Reshaping a helical minibinder against Rsd/AlgQ

The target is a gammaproteobacterial protein of the Rsd/AlgQ family, regulators of the sigma(70) subunit of RNA polymerase. Its binding site lies mostly on helices and mixes nonpolar side chains with acidic and basic ones. Every structure and every effect on binding described here is computed, not measured.

Target sequence: MLAEAIIPEGVHSKALPDLVTKLYLERGTLLRRLHAIDLRPRPIAERLHQLEELCQSLVDYFALGHFEVFTALRTHRHGTRLRRLLSELDDPLADTARIAVEFNDRYGGERTRRFDQLPRDIEQLRAALVARLELEDRLLATLRA

Starting binder sequence: DEEILRRYRRLKRRVREVASSSSSSSSSSSSSSRARRALMREYYREFFRLMQEDWEEERRRRR

Modelled complex:
């Protein structure tokens, strides 16, 4: 599933509804993997596997949104309102991406074997994802109006 | 933006190739698996860098 999200066919002139559907599907996978991370003690191999899957979903979701969904929104002429909203949301969207990059750097590979900061880092990531999903939903709502 | 999308598509194709080649090898060692995962992580980090570069370029055009 994660590899499929990173390797979508959808950067050609595919219809925007298909891209939005893919975004919501990837959103579900990402949130499920995020919620699977708990504070209970786990064997280190199991924890590393959970984090690898979460980080892959994180990259898949952000790349799909940025490179495919938002690109399609910019080329889809729904009026000046959509383009203005995208411009207003650029910085907040980038801030959520920065937090995702930092999380991936800490937990997405072999370098991190310390998990003492994981509860704080998971909460920070969750807050960033809530903010991102709200921003994305504001953008997508303009398509339904 | 067209150049950045081209880089994104190339990077996406590379990730797919690395993922499929490792699954087709029955004799892969643990050090080979570790190197593959490290390469995948570097490619995923590059996706985020491309996003930031695209954002900065878009801001420059709007000035």
């Amino acid at each position: 599933m994660l590899a499929e999200a990173i390797i979508p066919e959808g950067v050609h002139s595919k219809a925007l509804p298909d891209l939005v559907t893919k975004l919501y599907l990837e959103r579900g996978t990402l949130l499920r993997r995020l919620h699977a991370i708990d504070l209970r003690p786990r064997p280190i191999a199991e924890r590393l596997h959970q984090l690898e899957e979460l980080c892959q979903s994180l990259v898949d979701y952000f790349a799909l949104g940025h490179f495919e969904v938002f690109t399609a929104l910019r080329t889809h002429r729904h009026g000046t309102r959509l383009r203005r909203l995208l411009s207003e949301l650029d910085d907040p969207l980038a801030d959520t991406a920065r937090i995702a990059v930092e999380f991936n750097d800490r937990y997405g590979g072999e370098r991190t074997r310390r998990f003492d900061q994981l509860p704080r880092d998971i909460e920070q990531l969750r807050a960033a994802l809530v903010a991102r999903l709200e921003l994305e939903d504001r953008l997508l709502a303009t398509l339904r109006a | 933006d067209e150049e950045i999308l081209r880089r994104y598509r190339r990077l996406k194709r590379r990730v797919r190739e690395v993922a499929s080649s490792s699954s087709s090898s029955s004799s892969s060692s643990s050090s080979s698996s570790r190197a593959r995962r490290a390469l995948m992580r570097e490619y995923y980090r590059e996706f985020f860098r491309l996003m930031q570069e695209d954002w900065e370029e878009e801001r420059r055009r709007r000035r």

The binder has 63 residues, with two helices joined by a serine-rich stretch, and at the outset it has no reliable predicted placement on the target. Each mutant is made from, and compared with, the best design so far, called the working design.

The mutant Y8I ranks lower than the starting design. The swap replaces an aromatic ring and its hydroxyl with a smaller, branched side chain in the binder's first helix. Neither version has a dependable pose, so contacts cannot explain the difference.

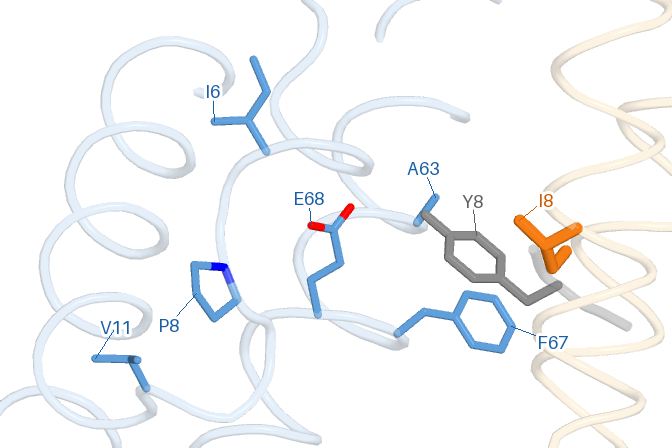
Y8I near target Ala63, Phe67 and Glu68, with the old side chain in gray, the new one in orange and target residues in blue. The close-ups each come from a single predicted structure, whose polar contacts are dashed; the text follows the consensus of the predictions, so the two can differ.

R45Q, in the second helix, leaves predicted affinity about level. The binder loses a positive charge, and its new glutamine only grazes target Asn104 and Asp105. The starting design is kept.

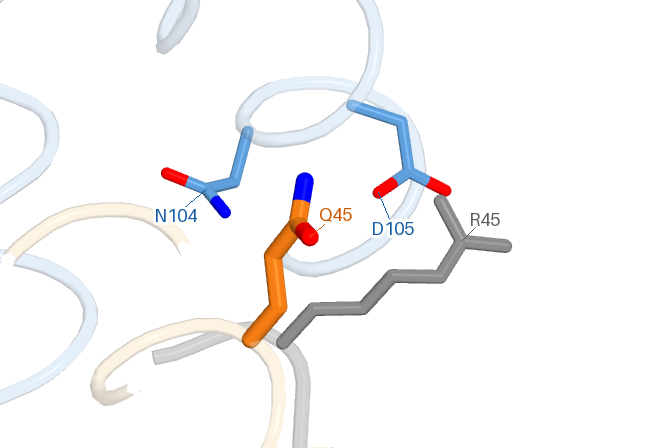
R45Q beside target Asn104 and Asp105.

With Q52M, the modelled interaction gets stronger. The binder now has a credible pose, in which its Met52, on the second helix, packs against target Val101. A flexible, nonpolar side chain probably suits that valine better than a polar amide does. This mutant becomes the working design.

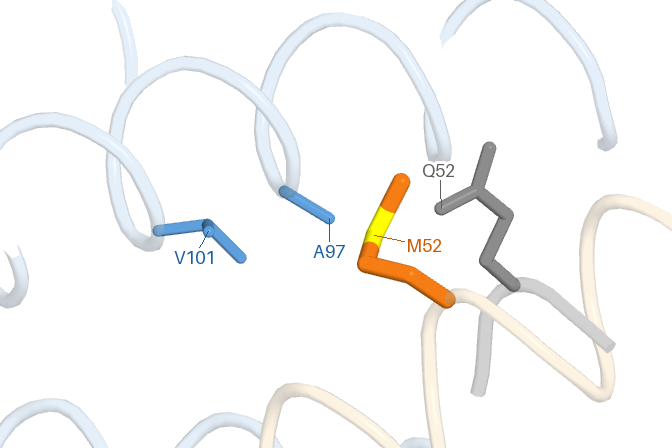
Q52M with target Ala97 and Val101.

Y44L+L50W scores far below the working design. Before the swaps, binder Tyr44 rests on target Gln56 and Val59 and hydrogen bonds to Asp60, while binder Leu50 lies against target Phe67. Afterward the binder has no clear placement. Either the lost ring and hydroxyl or the added bulk of tryptophan could be responsible.

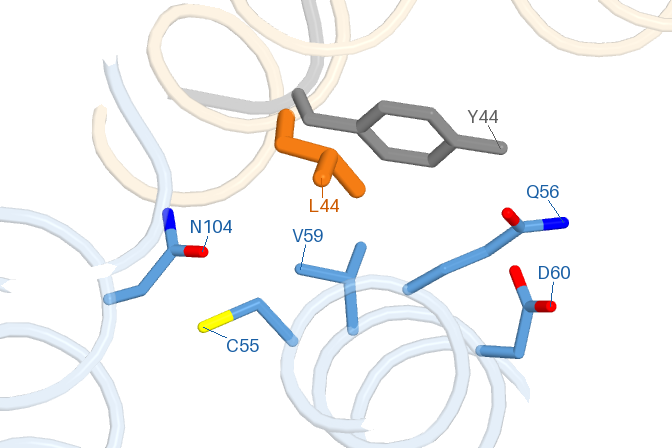
Y44L among target Gln56, Val59, Asp60 and Asn104.

Predicted affinity falls with F48P+D54E, and the pose becomes uncertain. Binder Phe48 had touched target Leu58, Val59, Phe62, Ala100, Val101 and Asn104, and binder Asp54 had packed and hydrogen bonded against target His66. Proline tends to disrupt a helix, and the longer glutamate may fit the histidine less well, but the pair does not separate these effects.

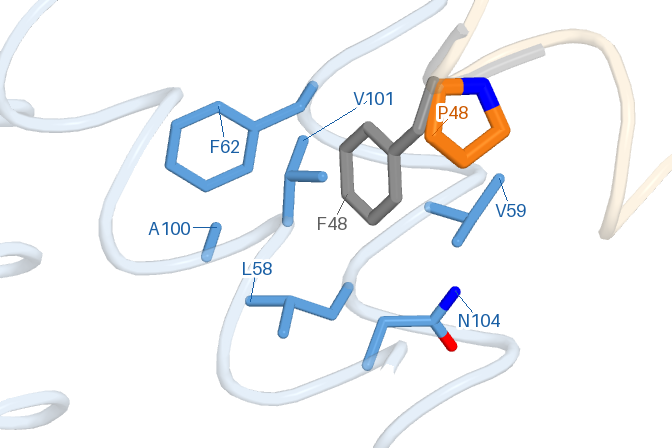
F48P surrounded by target Leu58, Val59, Phe62, Ala100, Val101 and Asn104.

D54Q is expected to be a weaker binder. Its glutamine still hydrogen bonds to target His66 but no longer packs against it, and a new salt bridge from binder Arg45 to target Asp105 does not make up the difference. The short, charged aspartate seems the better partner for this histidine.

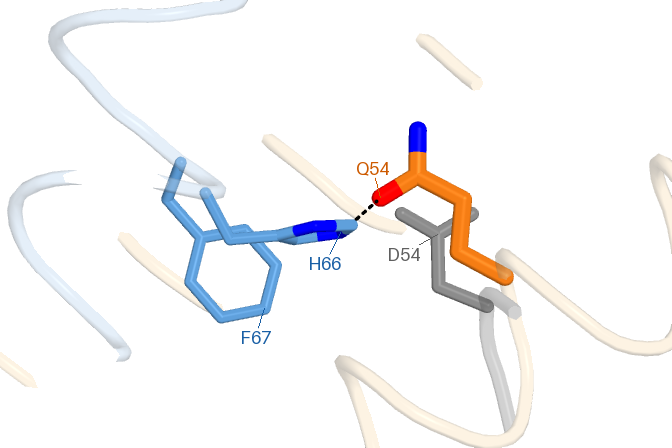
D54Q next to target His66 and Phe67.

F48S ranks about even with the working design and is not adopted. Of the broad patch that the phenylalanine covers, serine reaches only target Val101. Elsewhere, binder Ile4 gains contact with target Phe67, and binder Met52 with target Ala97, which may compensate. A side chain with many neighbors is not necessarily indispensable.

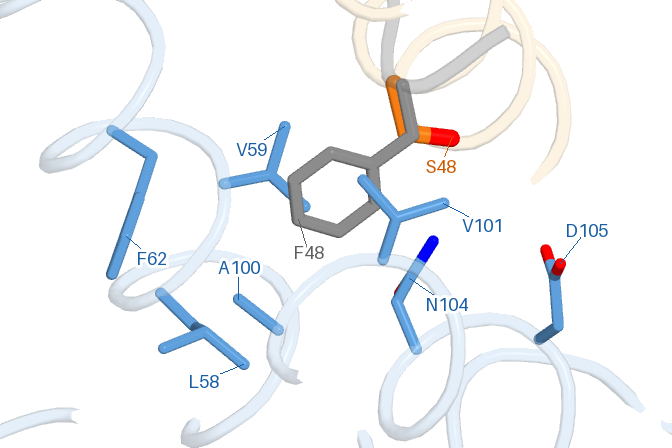
F48S facing target Val59, Phe62, Ala100, Val101 and Asn104.

M51W makes the modelled interaction much weaker and leaves no trustworthy pose. Binder Met51, in the second helix, nestles against target Phe62, His66 and Phe67. A slender methionine can bend to fit among these rings, whereas the large, rigid tryptophan probably cannot.

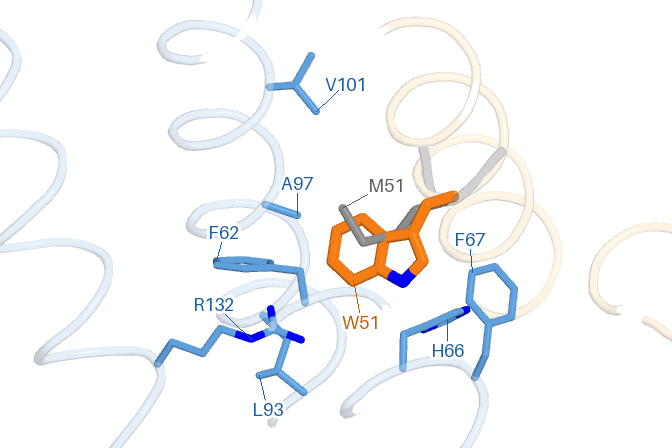
M51W with target Phe62, His66, Phe67 and Ala97.

Y44F+R45Q ranks lower. Binder Phe44 stays on target Val59 but lacks the tyrosine's contact with Gln56 and its hydrogen bond to Asp60, and binder position 45 remains peripheral. Binder Arg41 also loses its salt bridge to target Glu52, while binder Arg37 and Arg62 come to touch target Glu52 and Ser87, respectively. The missing hydroxyl is a reasonable suspect, though R45Q was neutral only in a different background.

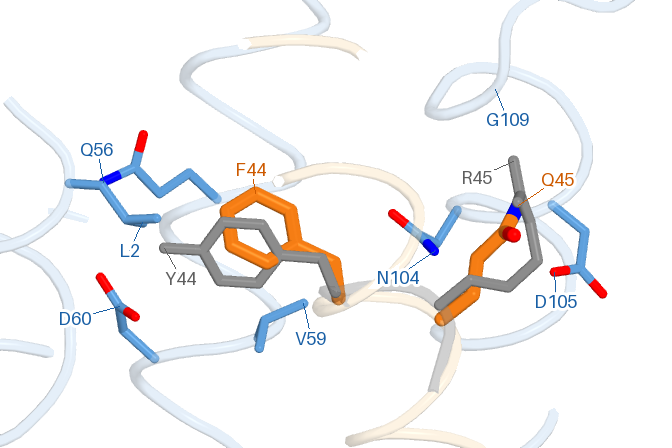
Y44F+R45Q near target Gln56, Val59, Asp60, Asn104 and Asp105.

For Y8H+R62D, predicted affinity falls sharply and the binder's placement is no longer reliable. Binder Tyr8 had packed on target Phe67 and Glu68, hydrogen bonding to the latter. Binder Arg62, near the end of the second helix, had formed salt bridges with target Asp90 and Asp91. Histidine has less reach than tyrosine, and aspartate would turn attraction into repulsion, so both swaps may contribute.

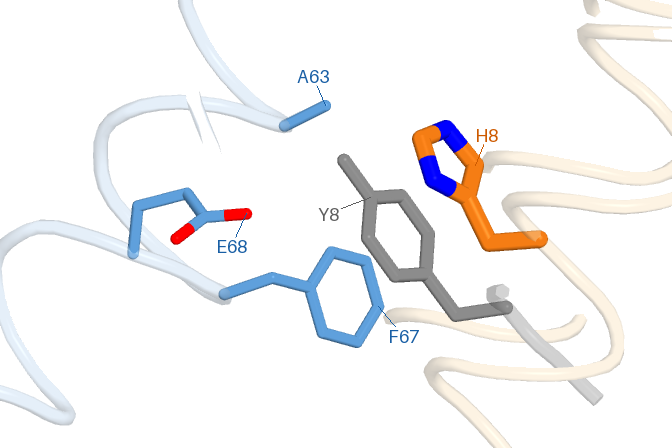
Y8H alongside target Ala63, Phe67 and Glu68.

R41M scores below the working design, without a well-defined pose. Binder Arg41, in the second helix, forms salt bridges with target Glu52 and Glu110 and touches the loop residue Gly109. Methionine cannot pair with acids, but this one result does not establish that the position needs a charge.

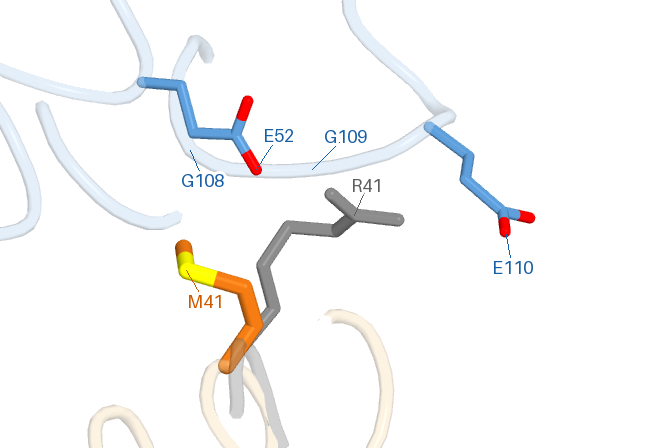
R41M beside target Glu52, Gly108, Gly109 and Glu110.

R45Q+M51N is expected to be a far weaker binder, and no convincing pose emerges. Binder Arg45 only brushes target Asn104, Asp105 and Gly109, whereas binder Met51 sits against target Phe62, His66 and Phe67. Putting a short, polar asparagine among those rings is the likelier cause, although that swap is not tested alone.

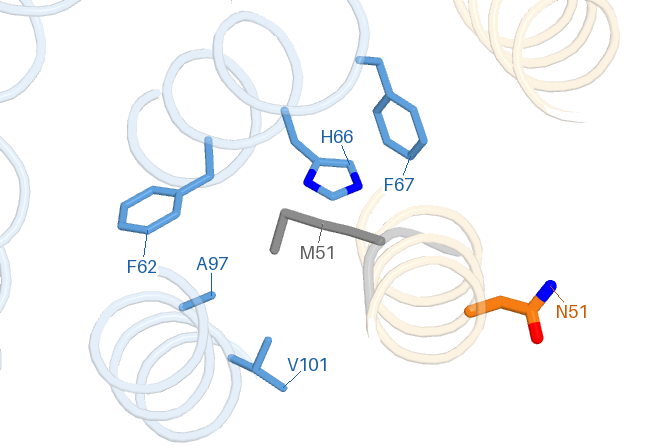
M51N, overlaid on the earlier design's pose, with target Phe62, His66 and Phe67.

F47S+M51F also ranks far lower and loses the defined pose. Serine removes the ring that binder Phe47 lays on target Val59, and phenylalanine puts a stiff ring where binder Met51 meets target Phe62, His66 and Phe67. The blame cannot be divided, but the result is consistent with position 51 needing flexibility as well as nonpolar character.

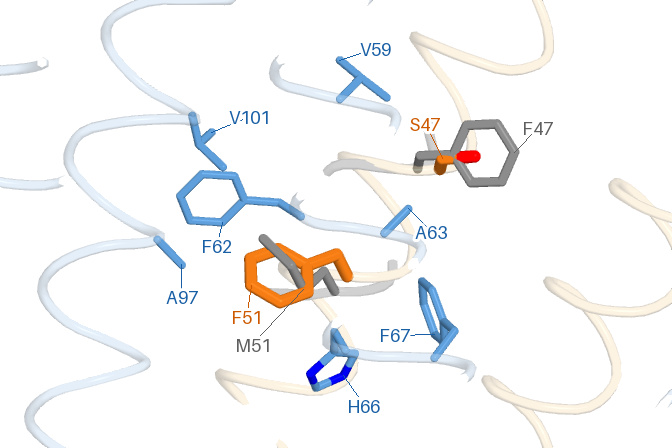
F47S+M51F against target Val59, Phe62, His66 and Phe67.

With E58R, predicted affinity rises sharply. Binder Glu58, toward the end of the second helix, sits close to target Asp90, a pairing of two negative charges. The arginine instead packs against target Arg74. Relief of the acidic repulsion plausibly helps, and arginines can stack despite their shared charge, though the contacts do not fully explain so large a gain. Binder Arg41 loses its salt bridge to target Glu52 in the process. The working design now carries Q52M+E58R.

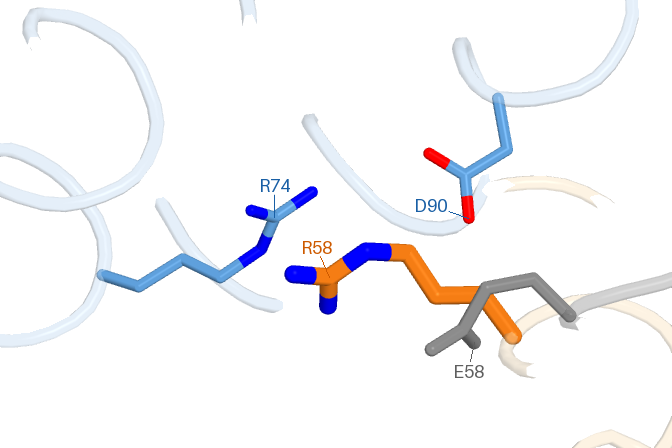
E58R with target Arg74 and Asp90.

R41K makes no appreciable difference to the modelled interaction. Binder Arg41 packs on target Gly109 and Glu110 and forms a salt bridge with the glutamate. Lysine touches target Glu52 and Gly109 without any salt bridge, suggesting that this ion pair contributes little here. The arginine stays.

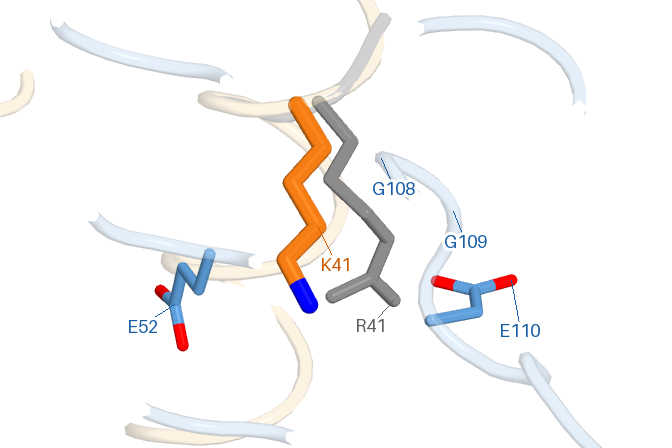
R41K near target Glu52, Gly109 and Glu110.

Y8L scores far below the working design and has no dependable pose. Leucine is nonpolar, but it offers neither an aromatic face to target Phe67 nor a hydroxyl to target Glu68. This single swap shows that the prediction leans heavily on binder Tyr8, without revealing which of the two features matters more.

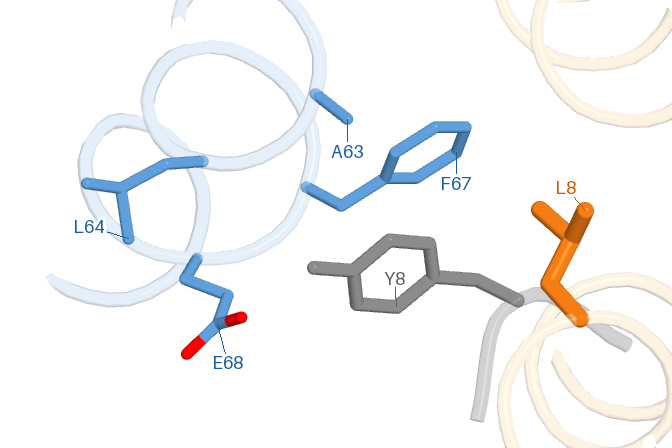
Y8L, overlaid on the earlier design's pose, with target Ala63, Leu64, Phe67 and Glu68.

F48Y+W55F ranks higher. Binder Tyr48 adds a hydrogen bond to the backbone of target Val59 and still packs on Val59, Ala100, Val101 and Asn104, while giving up Leu58 and Phe62. Further along the helix, binder Phe55 loses the tryptophan's hydrogen bond to the backbone of target Asp90, keeps its packing on Asp90 and Ala94, and gains His66 and Leu93. Binder Met52 trades target Arg98 for Ala97. The new hydrogen bond, the fit of the smaller ring or both may account for the improvement, and both swaps join the working design.

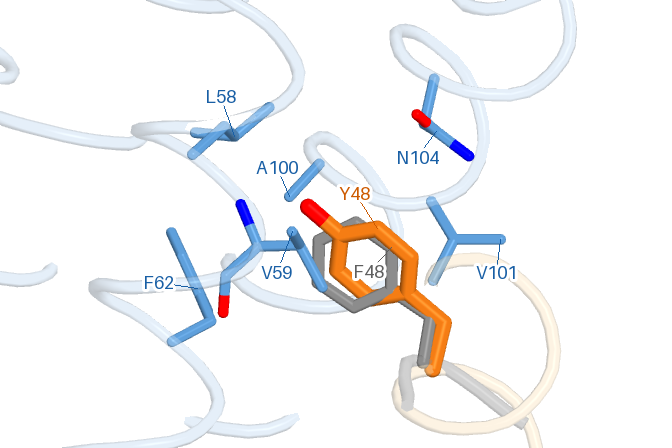
F48Y among target Leu58, Val59, Phe62, Ala100, Val101 and Asn104.

Y43L leaves predicted affinity essentially unchanged and is not kept. Although position 43 adjoins the binder's Tyr44, neither tyrosine nor leucine there makes lasting contact with the target. Neighbors in a helix point in different directions and can have quite different roles.

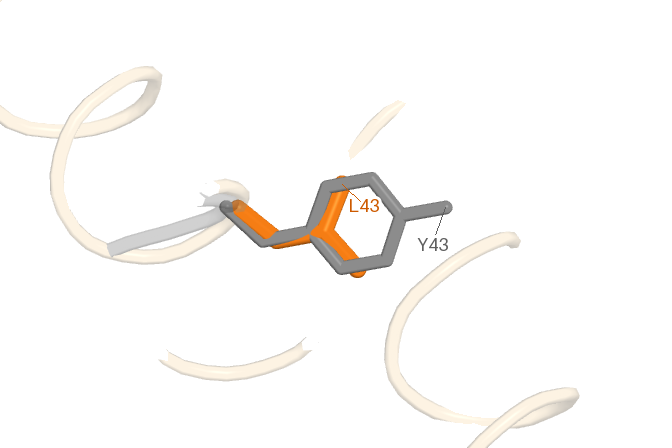
Y43L, with no target residue near enough to be drawn.

R41A scores about the same as the working design, which is retained. Alanine gives up the salt bridge to target Glu110 and only skims Gly108 and Gly109. Like the lysine result, this suggests the bridge is dispensable. The earlier drop with methionine may reflect that particular side chain or the background before E58R, and the contacts do not settle which.

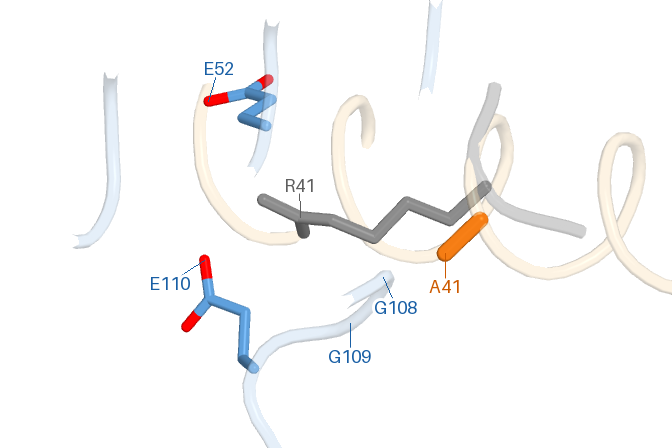
R41A beside target Glu52, Gly108, Gly109 and Glu110.

The best design overall carries F48Y+Q52M+W55F+E58R. It ranks far higher than the starting design, and its interface is predicted with confidence.

Final binder sequence: DEEILRRYRRLKRRVREVASSSSSSSSSSSSSSRARRALMREYYREFYRLMMEDFEERRRRRR

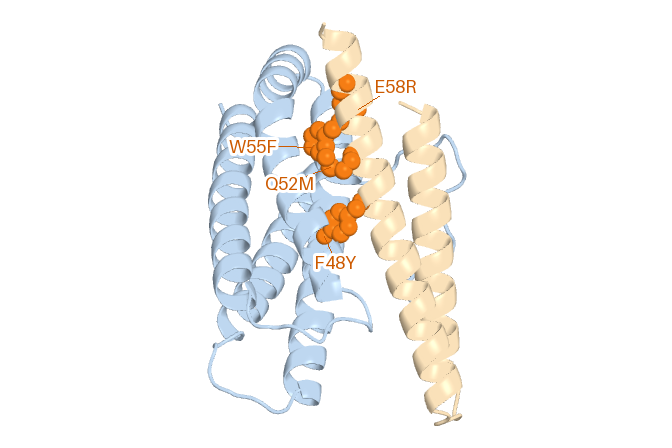
The final complex, with the target in pale blue, the binder in pale orange and the side chains that differ from the start as orange spheres.

For this target, the predictions favor a binder that covers the aromatic patch formed by target Phe62, His66 and Phe67. A flexible methionine at binder position 51 suits it, and every mutant with tryptophan, phenylalanine or asparagine there ranks far lower, though only tryptophan is tested alone. Binder Ile4 and Leu50 add packing on target Phe67. Position 8 favors tyrosine, which touches that same ring and hydrogen bonds to target Glu68, over leucine or isoleucine. At position 54, aspartate is preferred to glutamine beside target His66.

Around this patch, the favored side chains are largely nonpolar or aromatic. Methionine at binder position 52 covers target Ala97 and Val101, and binder Tyr44 and Phe47 lie on target Val59, although their importance is inferred only from paired swaps. Binder Tyr48 and Phe55 are favored as a pair, with the earlier tolerance of serine at 48 showing that a ring there is not essential.

Near target Asp90 and Asp91, the predictions favor arginine at binder position 58 and, less certainly, at 62. Positions 41, 43 and 45 appear more forgiving, apart from methionine at 41. The changes to avoid are acids facing that acidic pair, proline within the second helix, and any loss of the binder's Tyr8 or Met51.